A protein surface crowded with arginines and lysines, yet interrupted by exposed aromatic rings, presents a binder with two kinds of chemistry at once. Charged groups are costly to pull out of water, while nonpolar groups gain from being covered. Such a site on the RNA 2',3'-cyclic phosphodiesterase from Coriobacteriia was the target for a series of variants of a helical, 72-residue minibinder. All complexes were computer models, and all binding outcomes were predicted from them rather than measured.

Target sequence: MRTFIALDLPPDFADDAAALARRLSASMEGRFLPRDTYHLTLAFLGDVGETQLAAGTDALEAACTGASPVPLRSDGLGKFGRASDATLWLGIAPAPELEQLAARLRDELRDRDVPFDAKPFKAHLTLARRARIPHVGLPHLAFPQDDQAVAVTLYKSTLDRSGAIYKPLRTVRLGTGHAEGEDA

Starting binder sequence: SELEEEVEIYLNALDLQEEDDLTDEYIVFLAEHGGSAGNASPEQMEALEAKKAAIRAKYARKKEEVRALLRQ

Predicted starting complex, target first:
């Protein structure tokens, strides 16, 4: 069972990203991803069995306990591949909350012997595949407004007629993060 | 046939997963080298190509398993 854990986009950020993608799609050919597939991958668990999936769910819950919402700020566009046949993605700016959450998640997965891709990660949002980026450059673009992510989901990835299908298996909401304080 | 159509759907899905894995590897590579592949040494570029080749080999095996369904 192929699985991954992702930070869910808040609705307004996802709407803004979809608007950005629609503007890009007017200037180039490509297979632009549906808004309902947008997510920010935190960890790939790969093909895991039921015991590892249960442990991965426990790791997700532990990592998110007491975790703060994650600030989301776009960090420009990037591509992979040739300009004539590229994957187009939106970068997400580094944030301490995101780095801490990803680090905690990897520690919890490791402590429970759940396999995952241990390489450093860089948050990004895939917008299009097989894009033909125009030689003359891109139009003026409006990037998503800053927002916060408040949920993390463990997804099952399966094969289907439409390609990969992402089924949410467990969603955990992020708390309101508190600075330790001596209040009244 | 239905089987041939189902196999094509699965092969297309594997192509997408392969592209995602290659893209993810490249994005991590960029982050490790200040956001630009031009900052990487020839040895670091060679290491990236080896990781990409391993990903391609993994998906070549998965796609062959799916194609084998047409021979059963």
């Amino acid at each position: 069972m192929r699985t991954f854990i992702a930070l869910d986009l808040p609705p307004d950020f996802a709407d803004d990203a979809a608007a950005l993608a629609r503007r890009l799609s007017a200037s180039m050919e490509g297979r632009f991803l549906p808004r309902d597939t947008y997510h920010l991958t935190l960890a790939f668990l790969g093909d895991v069995g039921e015991t590892q999936l249960a442990a991965g769910t426990d790791a997700l819950e532990a990592a998110c306990t007491g975790a703060s919402p994650v600030p989301l700020r776009s960090d420009g566009l990037g591509k992979f591949g040739r300009a004539s046949d590229a994957t187009l993605w939106l970068g997400i700016a580094p944030a301490p909350e995101l780095e801490q959450l990803a680090a905690r998640l990897r520690d919890e997965l490791r402590d429970r012997d759940v396999p995952f891709d241990a390489k450093p990660f860089k948050a990004h949002l895939t917008l299009a595949r097989r894009a033909r980026i125009p030689h003359v450059g891109l139009p003026h673009l409006a990037f998503p407004q800053d927002d916060q992510a408040v949920a993390v989901t463990l997804y099952k990835s399966t094969l289907d007629r439409s390609g990969a299908i992402y089924k949410p298996l467990r969603t955990v909401r992020l708390g309101t993060g508190h600075a330790e304080g001596e209040d009244a | 046939s239905e089987l041939e159509e189902e196999v094509e759907i699965y092969l297309n899905a594997l192509d997408l997963q392969e592209e995602d894995d290659l893209t993810d590897e490249y994005i991590v590579f960029l982050a490790e080298h200040g956001g630009s592949a031009g900052n990487a040494s020839p040895e670091q570029m060679e290491a990236l190509e080896a990781k990409k080749a391993a990903i391609r080999a993994k998906y070549a095996r998965k796609k062959e398993e799916v194609r084998a369904l047409l021979r059963q």

Each step altered the incumbent, the best design up to that point, and was judged against it. The first introduced p.Glu19Ile/p.Val28Ile into the binder's first helix. Glu19 had formed a salt bridge with target Arg129 and a hydrogen bond with target Thr87, while Val28 rested against target Lys119 and Pro120. Predicted binding was far weaker, and the variant could not be placed reliably on the target. Removing an acid from beside Arg129 may have been costly, although the two substitutions were not tested separately.

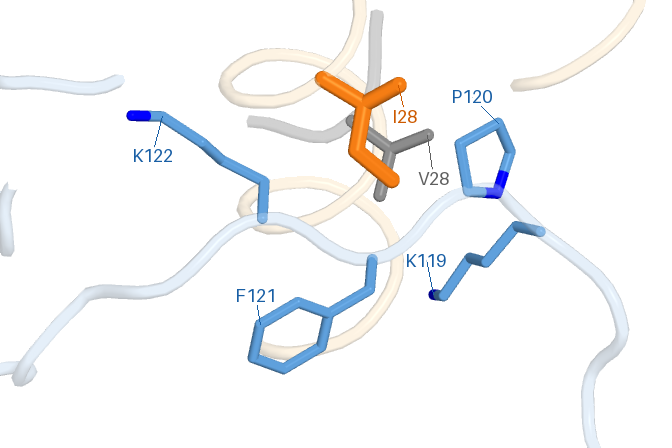
Binder p.Val28Ile is shown with target Lys119, Pro120, Phe121 and Lys122, with the old side chain in gray, the new one in orange and target residues in blue. Here and below, any dashes link polar atoms that lie close in one sampled model; the text goes by what most predictions agree on, which may be fewer bonds.

Next came p.Tyr26Trp/p.Glu32Tyr, further along the same helix. Tyr26 had lain against target Phe80, and Glu32 only grazed target Pro120. The variant ranked far lower. No dependable complex emerged, so a poor fit of the larger tryptophan ring beside Phe80 remained a conjecture.

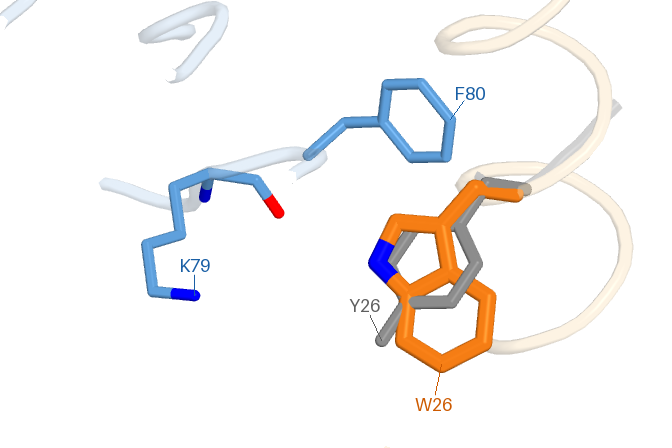
Binder p.Tyr26Trp is overlaid on the earlier design's pose, beside target Lys79 and Phe80.

The substitutions p.Ile9Phe/p.Gln17Asn changed an isoleucine that contacted target Asp160 and Arg161 and a glutamine that leaned on target Arg2. They were predicted to be strongly deleterious, and the binding geometry became uncertain. Phenylalanine may have crowded the target loop, or the shorter asparagine may have fallen short of Arg2.

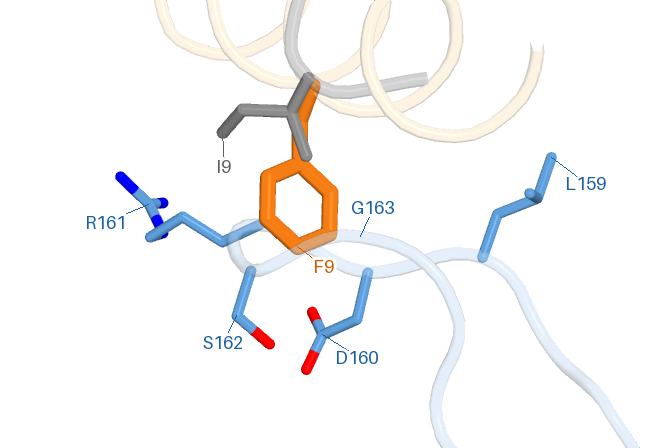
Binder p.Ile9Phe is superimposed on the earlier design's pose, near target Leu159, Asp160 and Arg161.

The step p.Ile27Met/p.Lys52Leu involved both helices. Ile27 had nestled among target Trp89, Lys122 and His124, and Lys52, on the second helix, touched target Phe80. Predicted binding was stronger, and this variant became the incumbent.

Met27 kept those neighbors, reached target Phe121 and formed a backbone-to-backbone hydrogen bond with Lys122. Leu52 stayed on Phe80, plausibly a better partner for a nonpolar ring than a charged lysine. The binder also shifted, losing a hydrogen bond from its Asp24 to target His124 while its Leu30 met Lys122 and its Ala31 met Phe121. The gain could not be assigned to either substitution alone.

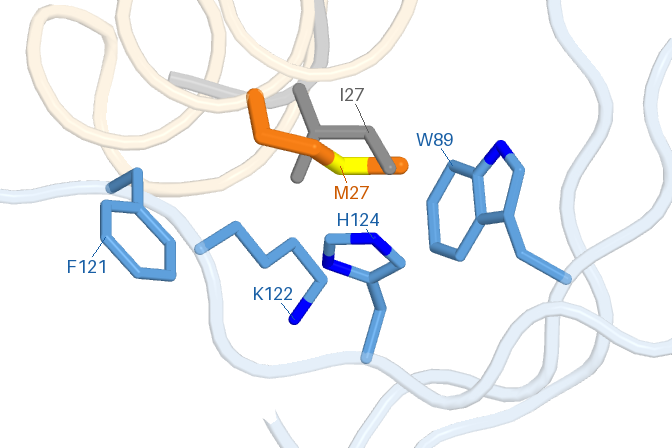
Binder p.Ile27Met is shown among target Trp89, Phe121, Lys122 and His124.

On that background, p.Ala31Thr/p.Glu32Ser altered the end of the first helix, where Ala31 sat against target Phe121 and Glu32 brushed target Lys119. The design ranked far lower and had no trustworthy placement. Threonine may have been too bulky for the alanine's space, and both new residues generally favor a helix less than those they replaced.

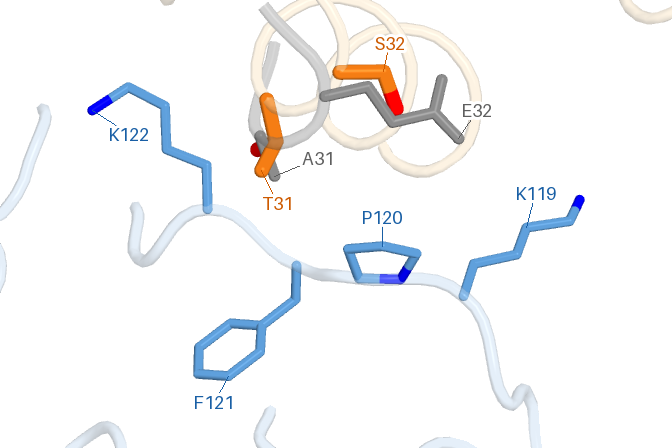
Binder p.Ala31Thr/p.Glu32Ser is shown beside target residues Lys119 through Lys122.

With p.Tyr26Leu/p.Lys51Leu, leucines replaced the tyrosine on target Phe80 and a second-helix lysine close to the like charge of target Lys119. Predicted binding was much weaker, and the model was too uncertain to reveal new contacts. Any relief of repulsion was perhaps outweighed by the loss of the aromatic ring.

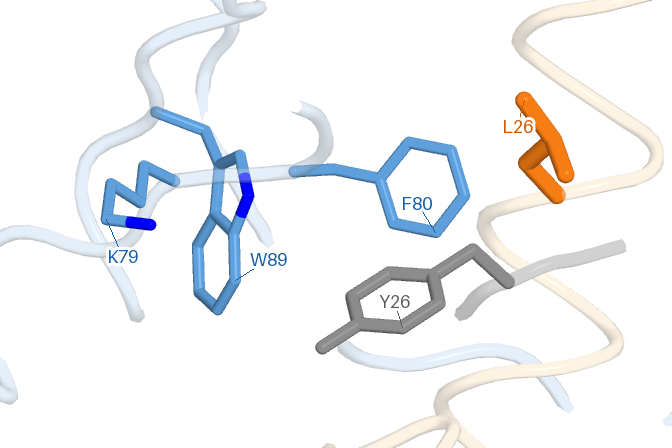
Binder p.Tyr26Leu is shown with target Lys79, Phe80 and Trp89.

The pair p.Asp20Trp/p.Tyr26Val exchanged an aspartate that was salt-bridged to target Arg129, along with the same tyrosine on target Phe80. This too was predicted to be strongly deleterious, with no credible bound arrangement. Giving up a charge pair and a broad ring contact together was a likely cause.

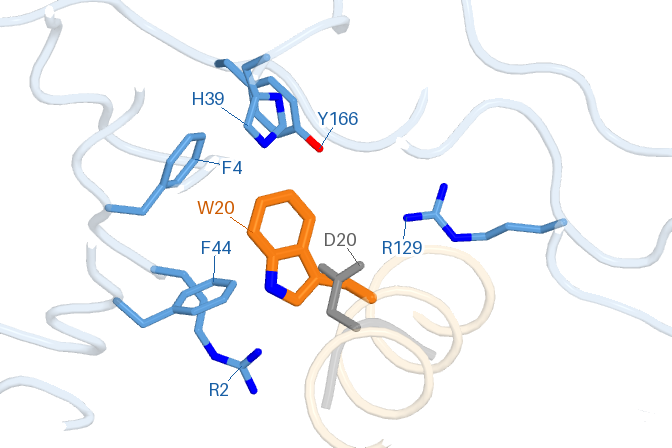
Binder p.Asp20Trp is shown with target Arg2, Phe4, His39, Phe44, Arg129 and Tyr166.

The following step was p.Leu16Asp/p.Glu19Ile. In the incumbent, Leu16 touched target Leu159, and Glu19 formed salt bridges with target Arg31 and Arg129. The variant ranked far higher, and both substitutions were carried forward.

Asp16 took over the salt bridges to Arg31 and Arg129, while Ile19 lay against Arg129 and target Arg130. Binder Thr23 also gained a hydrogen bond to target Thr87, and binder Tyr10 settled on Leu159. An arginine offers a hydrocarbon stem as well as a charged tip, so an acid and an isoleucine one helical turn apart could serve both. This suggested why Ile19 had fared differently in the first step, where no replacement acid accompanied it, although the background also differed.

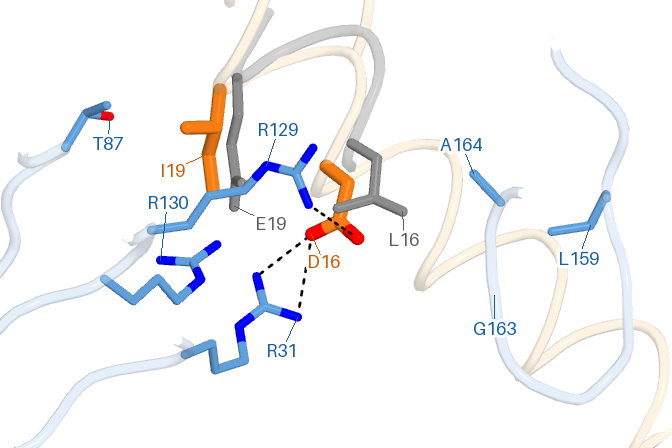
Binder p.Leu16Asp/p.Glu19Ile is shown with target Arg31, Thr87, Arg129, Arg130 and Leu159.

Near the binder's amino terminus, p.Glu6Trp/p.Ile9Leu replaced a glutamate that by then had no persistent target contact and an isoleucine touching target Leu159 and Arg161. The pair was predicted to be neutral, so the incumbent stayed. Trp6 reached target Asp160 and Arg161, whereas Leu9 retained only Arg161. The gain and loss may have canceled, or this edge may have contributed little.

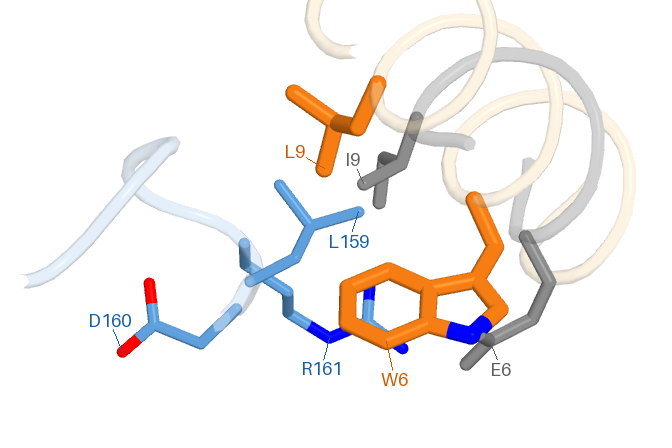
Binder p.Glu6Trp/p.Ile9Leu is shown beside target Leu159, Asp160 and Arg161.

Then p.Tyr10Arg/p.Met27Ile changed the tyrosine on target Leu159 and restored isoleucine where methionine had contacted target Trp89, Phe121, Lys122 and His124. Predicted binding was stronger, making this the new incumbent. Arg10 only skimmed Leu159, and Ile27 gave up Phe121 and the backbone hydrogen bond. Elsewhere, binder Ile9 gained contact with target Asp160, and binder Thr23 with target Phe80, but a salt bridge from binder Asp21 to target Arg2 disappeared. These mixed changes did not readily explain the improvement, though it showed that Met27 was dispensable in this setting.

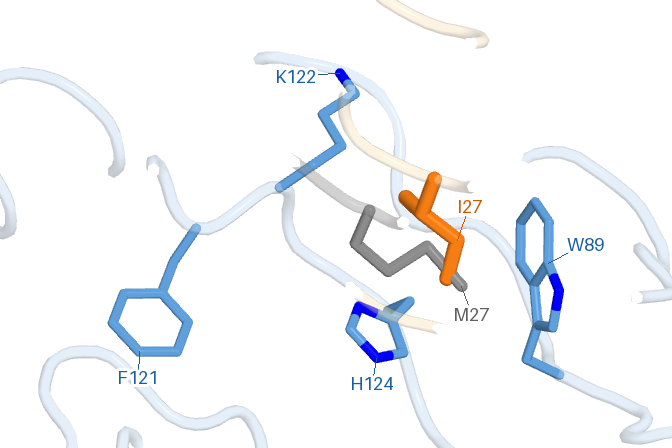
Binder p.Met27Ile is shown among target Trp89, Phe121, Lys122 and His124.

In p.Val28Ile/p.Leu52Met, the valine on target Pro120 and the leucine on target Phe80 gave way to other nonpolar residues. The variant ranked about level with the incumbent and was not kept. Ile28 touched target Lys119 as well as Pro120, and Met52 remained on Phe80, while binder Glu25 lost its salt bridge to Lys119. Both positions appeared to tolerate a conservative exchange here.

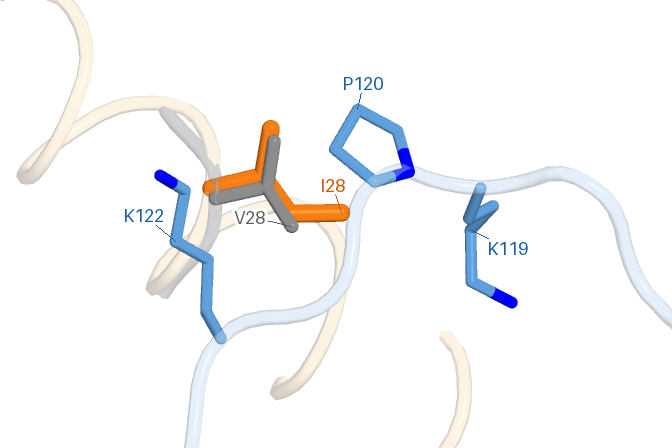
Binder p.Val28Ile is shown with target Lys119, Pro120 and Lys122.

The substitutions p.Arg10Lys/p.Val28Pro acted on the arginine at the fringe of target Leu159 and, again, the valine on target Pro120. Predicted binding was far weaker. Lys10 had no lasting contact, Pro28 still touched Pro120, and binder Asp24 came away from target Lys119. Proline lacks the amide hydrogen used in helical hydrogen bonding, so a disturbed helix seemed a likelier cause than these modest contact changes.

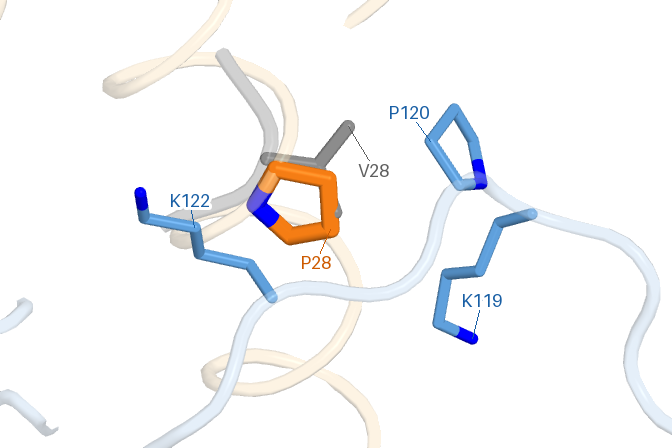
Binder p.Val28Pro is shown with target Lys119, Pro120 and Lys122.

Adjacent residues changed in p.Glu25Trp/p.Tyr26Phe. Glu25 had been salt-bridged to target Lys119, with Tyr26 still on target Phe80. The result ranked far lower. Trp25 and Phe26 kept those respective neighbors, but tryptophan could not pair charges with lysine. Binder Ile19 also lost target Arg129 and Arg130, and binder Thr23 lost its hydrogen bond to target Thr87. New contacts from the second helix, including a salt bridge from binder Arg56 to target Asp85, apparently did not compensate.

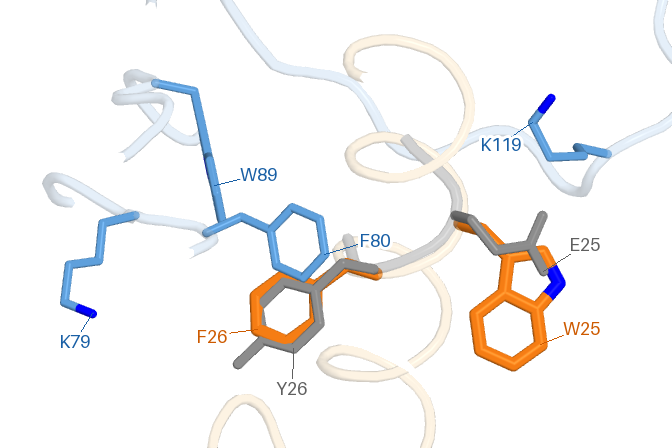
Binder p.Glu25Trp/p.Tyr26Phe is shown with target Lys79, Phe80, Trp89 and Lys119.

The step p.Gln17Leu/p.Leu22Phe replaced the glutamine against target Arg2 and a leucine against target Phe80. It was predicted to be deleterious, though less severely. Both new side chains held the same partners, but binder Thr23 lost Phe80 and binder Ile9 lost target Asp160. The larger ring may have displaced its neighbor, or leucine may have suited Arg2 less than a polar amide did.

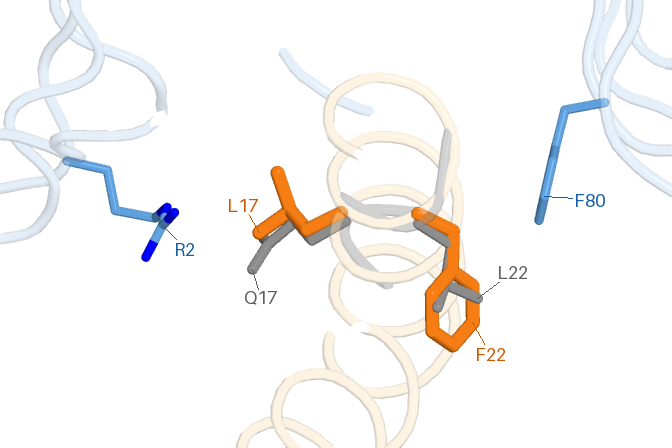
Binder p.Gln17Leu/p.Leu22Phe is shown with target Arg2 and Phe80.

With p.Asp15Glu/p.His33Asn, the changes fell on a first-helix aspartate and a loop histidine, neither in regular contact with the target. Predicted binding was essentially unchanged, and the incumbent was retained. Glu15 formed salt bridges with target Arg31 and Arg130, while Asn33 found no steady partner. The new charge pairs may only have repaid the cost of shedding water and restraining flexible side chains.

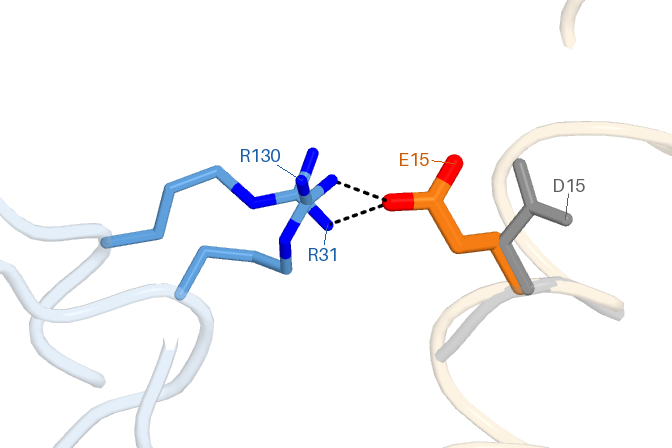
Binder p.Asp15Glu is shown with target Arg31 and Arg130.

The best design overall thus carried p.Tyr10Arg/p.Leu16Asp/p.Glu19Ile/p.Lys52Leu, with position 27 back at isoleucine. It ranked far higher than the start, and its interface was modeled with confidence.

Final binder sequence: SELEEEVEIRLNALDDQEIDDLTDEYIVFLAEHGGSAGNASPEQMEALEAKLAAIRAKYARKKEEVRALLRQ

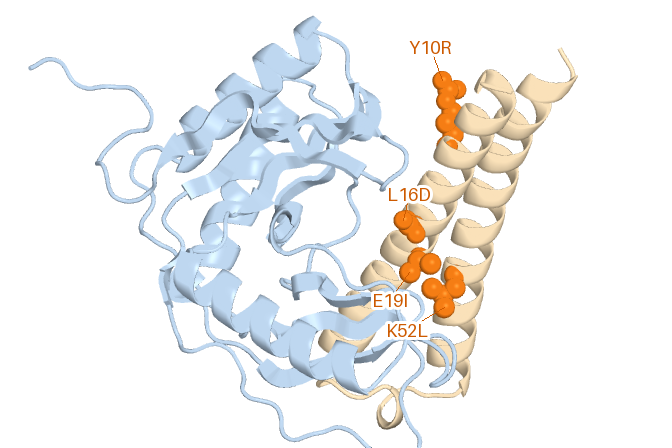
The whole final complex is shown with the target in pale blue, the binder in pale orange and side chains that differ from the start as orange spheres.

Taken together, the predictions favored a binder whose first helix carried most of the interface and set acids opposite the target's basic residues: Asp16 facing Arg31 and Arg129, Asp20 facing Arg129, and Glu25 facing Lys119. Nonpolar Ile19 was favored against target Arg129 and Arg130 when Asp16 supplied the nearby charge. Target Phe80 was best covered by binder Leu22, Thr23 and Tyr26, with leucine or methionine at position 52, and Thr23 also offered a hydrogen bond to target Thr87. Nonpolar binder residues 27 and 30 covered target Trp89, valine or isoleucine at 28 met target Pro120, and Ile9 lay along the target loop around Asp160.

The predictions disfavored variants that removed interfacial acids without replacement, put proline in the contact helix, enlarged Ala31, replaced Gln17, or placed phenylalanine at binder position 9 or 22. Every variant lacking Tyr26 ranked far lower, even with phenylalanine in its place. Because substitutions always came in pairs, these cautions applied most firmly to the combinations tried, and extra contacts at the rim did not by themselves bring stronger predicted binding.